Nanobody variants against a Mesorhizobium phytochelatin synthase family protein

The target is a phytochelatin synthase family protein from Mesorhizobium sp.: MNLGVKAEFHHADTIDVSKLRQLIKDTLADPSKRLIINYTRQAIGQNGAGHVSPIGAYDAETDRALVLDVAKYKYPPVWMTLADLYRAINTIDSSSNKARGIIVVTK

The starting nanobody, numbered sequentially like the target: DVQLVESGGGVVQPGGSLRLSCVASGYPVSLLIVGWYRQAPGKEREKVAHIDPFGSTDYADSAKGRFTISRDESKNTVYLQMNSLRPEDTAAYYCRADNVLEGEDYWGQGTLVTVSS

A model of the two together, with the target as the first chain:
């Protein structure tokens, strides 16, 4: 049974910071959409390799997104500038040999 | 709701191979973090491997070089290919799926793997 869940994958090497900002703002404005990112924890000063997290909020005054580390790894939510976020996702994941990125999920 | 059904367990001699399957229903497996865990008698459950929505994989040291996790989205299934099996790999193997967007996790009922001569 198809449950109506759709996914759009955006590899970081196909977008820039401006497109990333647009995706985050548009996704957060739409209650039917959710966004998850695949990033390197090193880019935000945390230990460990890659990680998968939802984006929960965007602050236009500081140009930051709230990265949620839900339950699995016990790091607190982190506000990242979009420049830092882009740098964290614009990396190659050695286990998949693909650029990291984001997925926009629509219900 | 998400349901996970494991299969492929059995009895095999040391050095043999098995492929475990975890069939998911209720949600696309490609949007879940799906992993294999195992529990031997008298031991705590431990992670063996996982694959995430971006195709990134991670393996426990005990599995590296011998086990391969993969995903077939058309069958909504995640596999664990286990090669060069050893008696210490004997355990119940469980599939776990995490939906990071909903903050929920799911477990299968397990499939038994026995490695003995």
């Amino acid at each position: 049974m198809n449950l109506g869940v759709k996914a759009e994958f955006h590899h970081a090497d196909t977008i820039d910071v401006s497109k990333l900002r647009q995706l985050i703002k548009d996704t957060l404005a739409d209650p039917s959409k959710r966004l998850i990112i695949n990033y390197t924890r090193q880019a935000i000063g945390q230990n460990g390799a890659g990680h998968v997290s939802p984006i929960g909020a965007y602050d236009a005054e500081t140009d930051r997104a709230l990265v949620l580390d839900v339950a699995k790894y016990k790091y607190p939510p982190v506000w990242m500038t979009l420049a830092d976020l882009y740098r964290a996702i614009n990396t190659i994941d050695s286990s998949s040999n693909k650029a990291r990125g984001i997925i926009v999920v629509t219900k | 709701d998400v349901q996970l059904v494991e299969s492929g367990g059995g009895v095999v001699q040391p050095g043999g191979s098995l492929r475990l399957s975890c069939v998911a229903s209720g949600y696309p497996v490609s949007l879940l973090i799906v992993g294999w865990y195992r529990q031997a008698p008298g031991k705590e459950r431990e992670k063996v491997a996982h694959i995430d929505p971006f195709g990134s994989t991670d393996y426990a040291d005990s599995a590296k070089g011998r086990f391969t996790i993969s995903r077939d989205e058309s069958k909504n299934t995640v596999y664990l290919q286990m090669n060069s099996l050893r008696p210490e790999d004997t355990a119940a193997y469980y599939c776990r799926a995490d939906n990071v967007l909903e903050g929920e996790d799911y477990w299968g009922q397990g499939t038994l793997v026995t490695v003995s001569s």

None of these binders has been made or tested; every structure and outcome is computed.

1. In the binder's CDR3, E102 forms salt bridges with target R34 and K107. Is E102W harmful or helpful to the complex? Neither: it is predicted to be roughly neutral, so the starting design remains the template, the best design so far. The tryptophan gives up the salt bridges and lies against target R34. Either those charge pairs add little, or the new packing makes up for them.

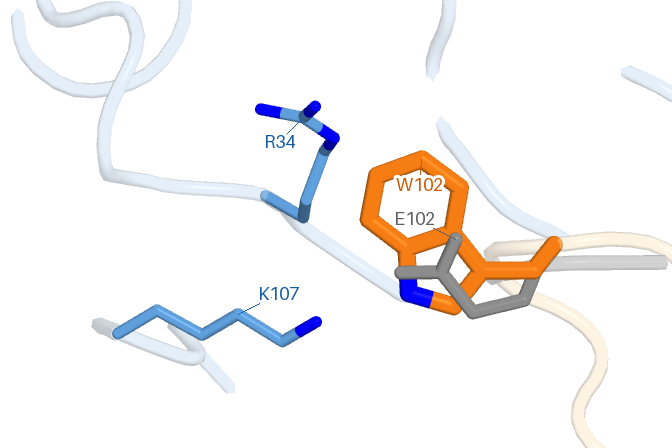
E102W beside target R34 and K107, with the old side chain gray, the new one orange and target residues blue. Only one of the repeated predictions is pictured each time, with dashes for its possible hydrogen bonds; the discussion ignores those that don't recur across predictions.

2. Binder P28 in CDR1 touches target V5, while F54 in CDR2 sits among target F9, I36, N38, I103 and their neighbors. Does P28F+F54Y bind less well than the template? Yes, far less well, by prediction. The variant cannot be placed reliably on the target. Both changes add bulk and could crowd the interface, but neither can be blamed alone.

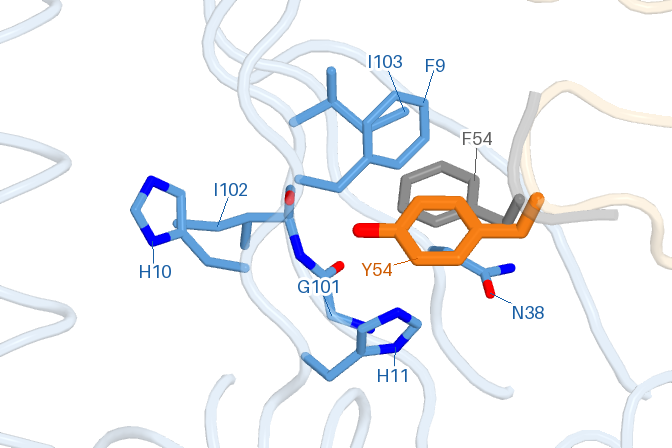
F54Y with target F9 to H11, N38 and G101 to I103.

3. In CDR2, binder D52 rests against target V52, and G55 grazes target S96. What does D52L+G55D do to the strength of the complex? It strengthens the modelled complex, and this variant becomes the template. L52 meets target H51 and V52, while D55 only brushes target S95 and S96. Binder L31 gains target F9 and I103, F54 trades target I36 and I37 for H10, and P53 leaves target I36. Leucine plausibly suits a nonpolar valine better than a charged aspartate does, though the two changes share the credit.

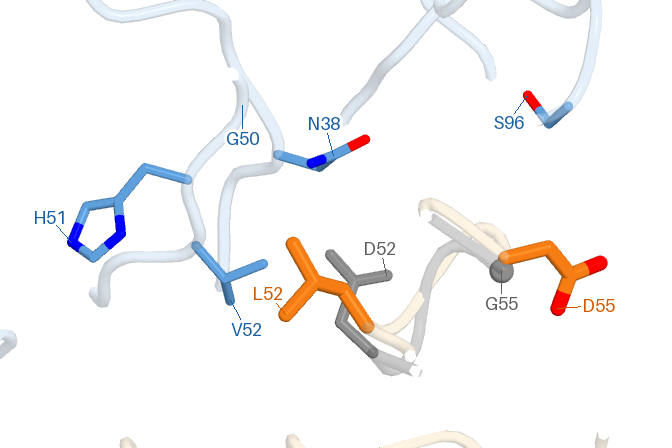
D52L+G55D with target N38, G50, H51, V52 and S96.

4. Binder S56, also in CDR2, hydrogen-bonds to target D93. What's the binding verdict on S56G? Favorable: predicted binding is stronger, and S56G joins the template. The glycine makes only glancing contact with the target loop carrying D93, S95 and S96. Contacts alone don't explain the gain; perhaps glycine's flexibility lets CDR2 settle more comfortably.

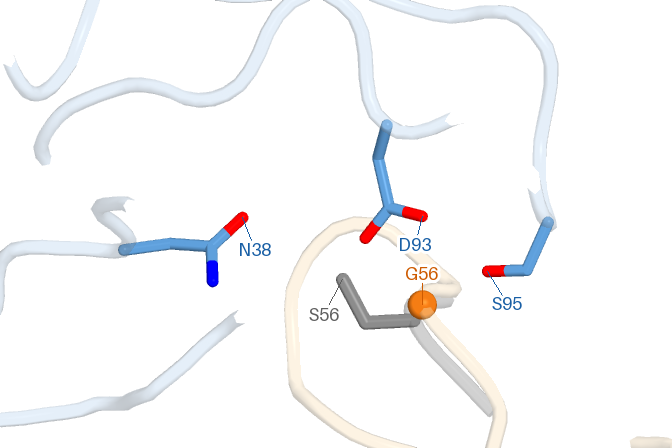
S56G with target N38, D93 and S95.

5. Binder P53 now touches target V52, and F54 nestles among target F9 to H11, N38 and G101 to I103. Does P53L+F54D harm or help the complex? It is predicted to harm it badly. No dependable bound structure emerges. A charge in the ring's largely nonpolar site is probably costly, and losing proline may also reshape the loop.

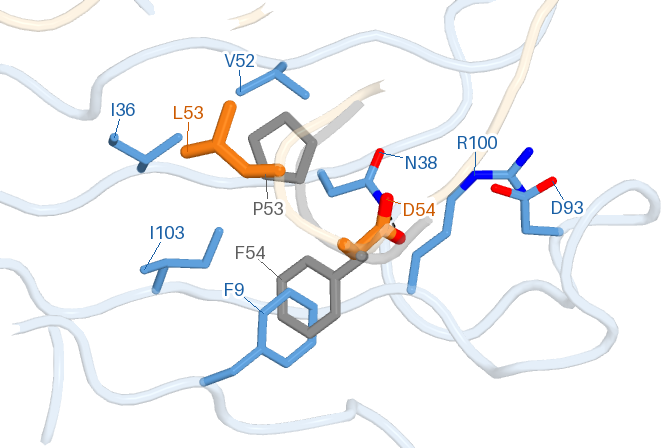
P53L+F54D with target residues including F9, N38, V52 and I103.

6. Binder Y27 in CDR1 leans on target V5, and G56 skims target D93, S95 and S96. Does Y27F+G56D bind less well than the template? Yes, its computed binding is weaker. F27 keeps the same partner. D56 hydrogen-bonds to target N38 and forms a salt bridge with target R100, but sits near the target's negatively charged D93. Binder T57 also loses its backbone hydrogen bond to target S95. Repulsion and a disturbed loop may outweigh the new bonds.

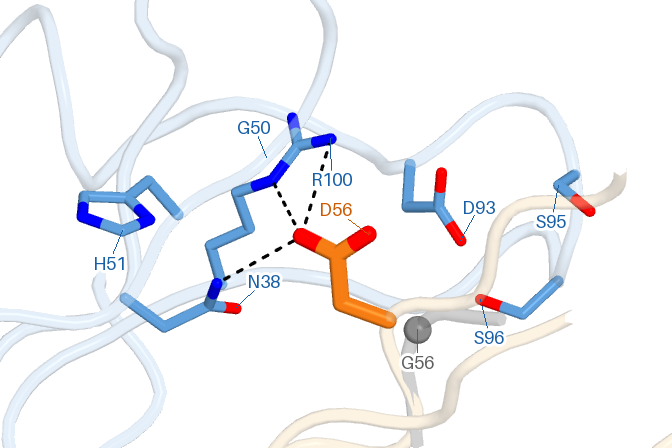
G56D with target residues including N38, D93, S95 and R100.

7. In CDR1, binder L31 covers target A7, F9, I103 and V105, while L52 in CDR2 touches target V52. What does L31W+L52K do to the complex? It weakens it greatly in the prediction, leaving no trustworthy pose. Tryptophan may be too large for the leucine's patch, and lysine brings a charge to a nonpolar contact. Either could be responsible.

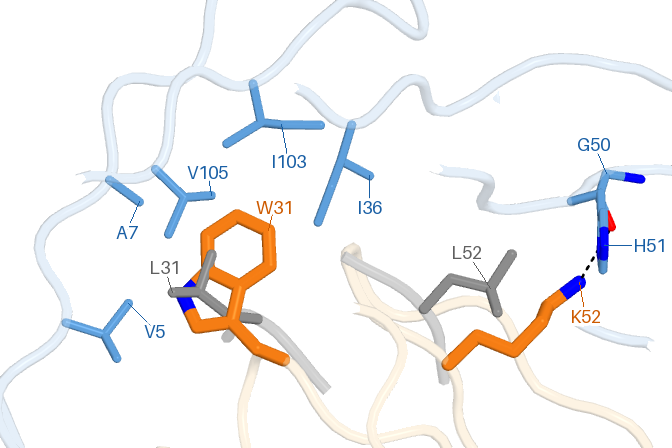
L31W+L52K with target residues including A7, H51, I103 and V105.

8. Binder Y27 contacts target V5, and L31 spans target A7, F9, I103 and V105. What's the verdict on Y27F+L31I? Indifferent: predicted binding hardly moves, and the template stays. F27 holds target V5, I31 keeps the patch apart from target A7, and binder S30 picks up target F9. Similar side chains seem tolerated here, which points toward G56D as the problem in variant 6 without proving it.

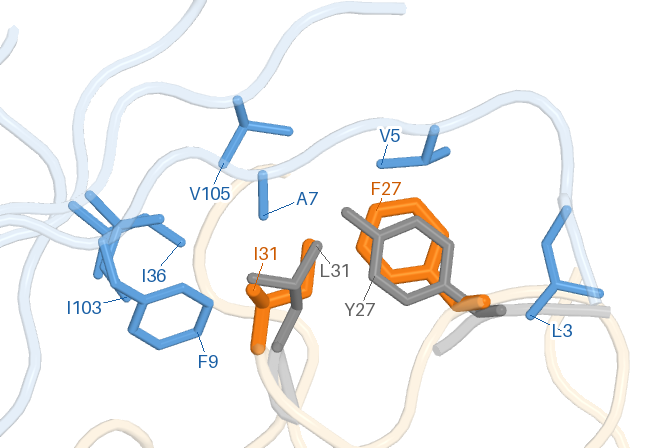
Y27F+L31I with target residues including V5, A7, F9 and I103.

9. Binder F54 lies against the target strands bearing F9 and I103, and V100 in CDR3 touches target I36, V52, P54 and V70. Is F54Y+V100T harmful or helpful? Very harmful, the prediction says. Y54 retains only target F9, N38 and I103, T100 loses target I36 and V52, and binder L31 slips off target F9 and I103. Each change brings a hydroxyl into mostly nonpolar surroundings, which may loosen the packing.

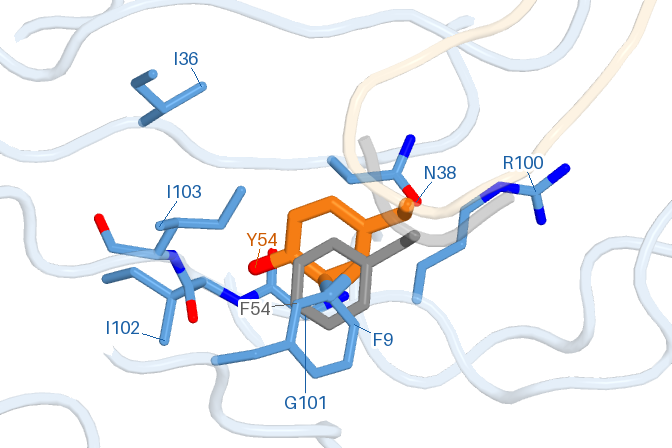
F54Y with target residues including F9, I36, N38 and I103.

10. The ring of binder Y27 rests on target V5. Does Y27R bind less well than the template? Yes, it is expected to. Arginine still reaches that valine, while binder I33 gains target V52 and L101 loses target P54. Those shifts also occur in the neutral variant 8, so the likelier reason is that an aromatic ring suits this nonpolar spot better than a charged chain.

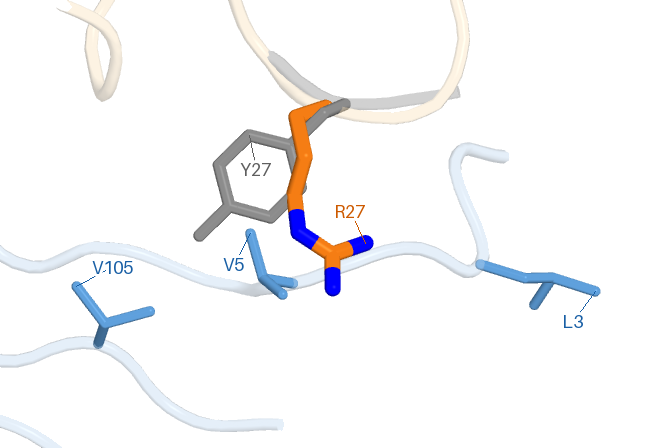
Y27R with target L3, V5 and V105.

11. Binder F54 occupies its site by target F9 and I103, and L101 in CDR3 lies against target R34, I36, P54 and V105. What does F54W+L101Y do to the strength of the complex? Predicted strength falls sharply. The binding arrangement is too uncertain to read contacts from. Both replacements are larger, so one or both may overfill their sites.

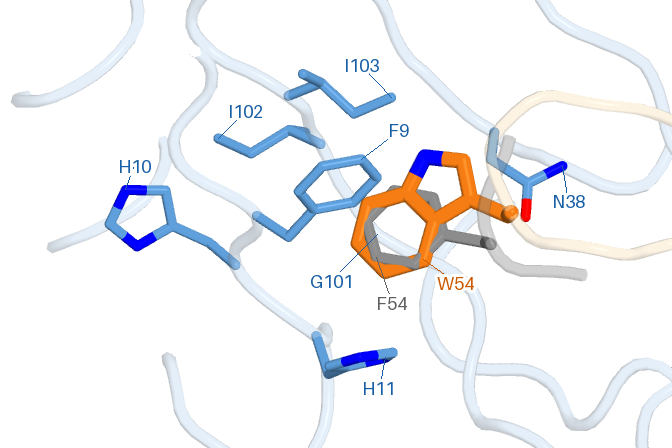
F54W with target F9 to H11, N38 and G101 to I103.

12. Binder V100 sits in the nonpolar cluster of target I36, V52, P54 and V70. What's the binding verdict on V100L? Unfavorable: modelled binding is weaker. Leucine loses target I36 and keeps the rest. Since both side chains are hydrophobic, shape is the likely difference, with the compact, beta-branched valine fitting better.

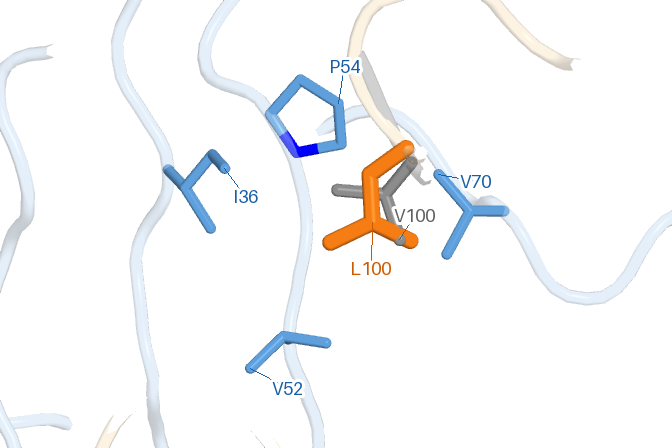
V100L with target I36, V52, P54 and V70.

13. Binder F54 reaches target F9 to H11, N38 and G101 to I103. Does F54I hurt or help the complex? It hurts predicted binding severely. Isoleucine loses target H10, H11 and I102, and neighboring binder D55 loses the salt bridge it makes to target K98 in the template. This single change suggests that hydrophobicity is not enough, and that the site needs the reach of a flat ring.

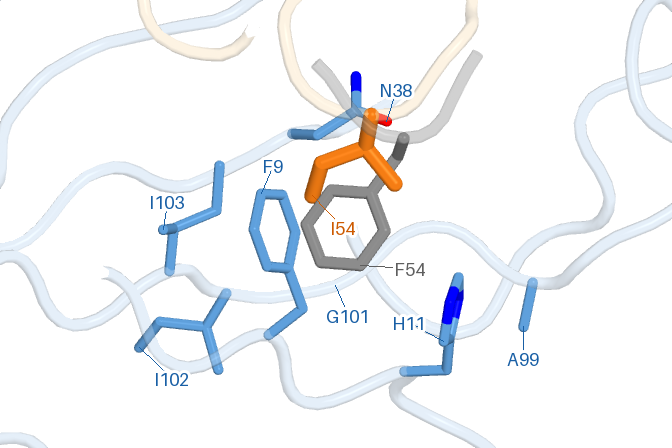
F54I with target residues including F9, H11, N38 and I103.

14. Binder P28 touches target L3 and V5, and D55 pairs with target K98. Does P28L+D55I bind less well than the template? Yes, computed binding is far weaker, with no convincing placement on the target. Isoleucine cannot form the salt bridge, and replacing proline may loosen CDR1, but these effects cannot be separated.

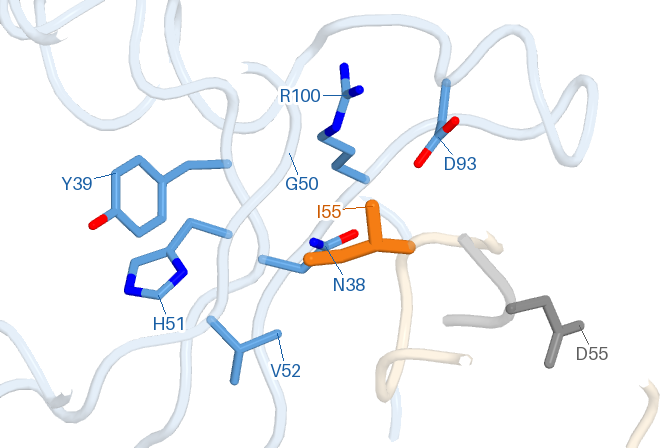
D55I, with the variant laid onto the template's pose, near target N38, H51, D93 and R100.

15. Binder S30 in CDR1 just brushes target F9, against which binder F54 also packs. What does S30P+F54Y do to the complex? It weakens it, by prediction. P30 remains peripheral. Y54 keeps the ring's contacts and adds hydrogen bonds to the backbone of target H10 and I102, but binder L52 loses target V52. The bonds may not repay the cost of burying a hydroxyl. Variants 2 and 9 also fare poorly with F54Y, though it always has a companion change.

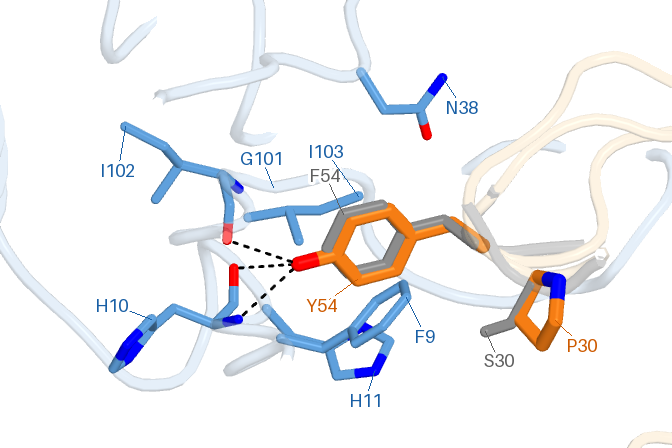
S30P+F54Y with target residues including F9, H10, N38 and I102.

16. Binder L31 and F54 both press on target F9 and I103. What's the verdict on L31Q+F54Q? Strongly unfavorable: predicted binding is much weaker, and no reliable complex is found. Polar glutamines probably make poor partners for this hydrophobic surface, although each one's share is unknown.

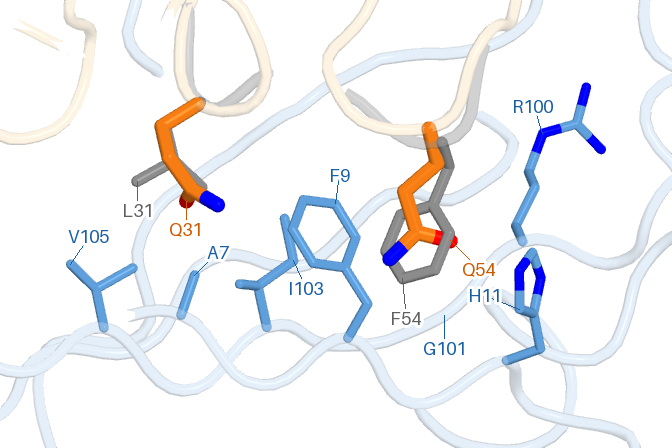
L31Q+F54Q, with the variant laid onto the template's pose, near target A7, F9, I103 and V105.

17. Binder L101 is tucked against target R34, I36, P54 and V105. Is L101R harmful or helpful to the complex? It is predicted to be very harmful, and the binder's position becomes uncertain. The likely cause is a long, positively charged side chain entering a mostly nonpolar site beside the target's own positive R34.

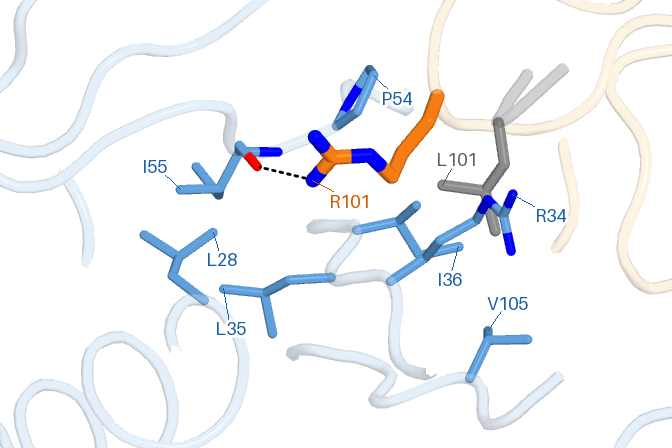
L101R with target residues including R34, I36, P54 and V105.

The best design overall is variant 4, carrying D52L+G55D+S56G and predicted to bind far better than the start: DVQLVESGGGVVQPGGSLRLSCVASGYPVSLLIVGWYRQAPGKEREKVAHILPFDGTDYADSAKGRFTISRDESKNTVYLQMNSLRPEDTAAYYCRADNVLEGEDYWGQGTLVTVSS

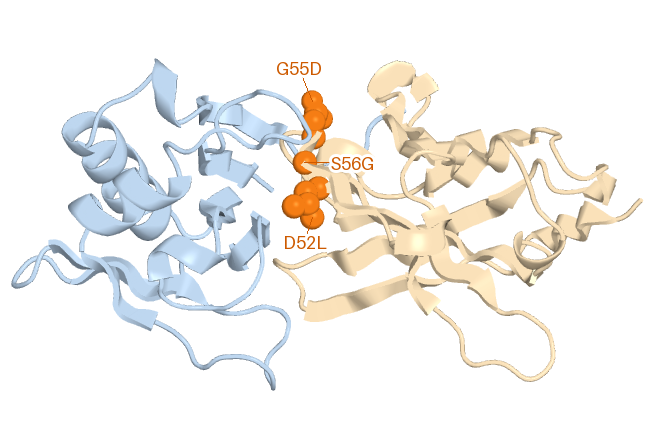
The final complex, with the target pale blue, the binder pale orange and side chains that differ from the start as orange spheres.

The predictions favor a binder that covers this target's nonpolar strands with closely fitting side chains. Position 54 does best with phenylalanine, set against target F9 to H11 and G101 to I103. In CDR3, position 100 prefers valine to leucine, and 101 prefers leucine to arginine. In CDR1, the better designs have an aromatic residue at 27 and proline at 28 beside target V5, with leucine or isoleucine at 31.

Around binder F54, the favored CDR2 has leucine at 52 and proline at 53 on target V52, aspartate at 55 paired with target K98, glycine at 56, and a backbone hydrogen bond from T57 to target S95. The predictions argue against charged or polar groups on the nonpolar patches, extra bulk in snug sites, and probably a negative charge beside target D93. Added hydrogen bonds alone are no assurance of better predicted binding.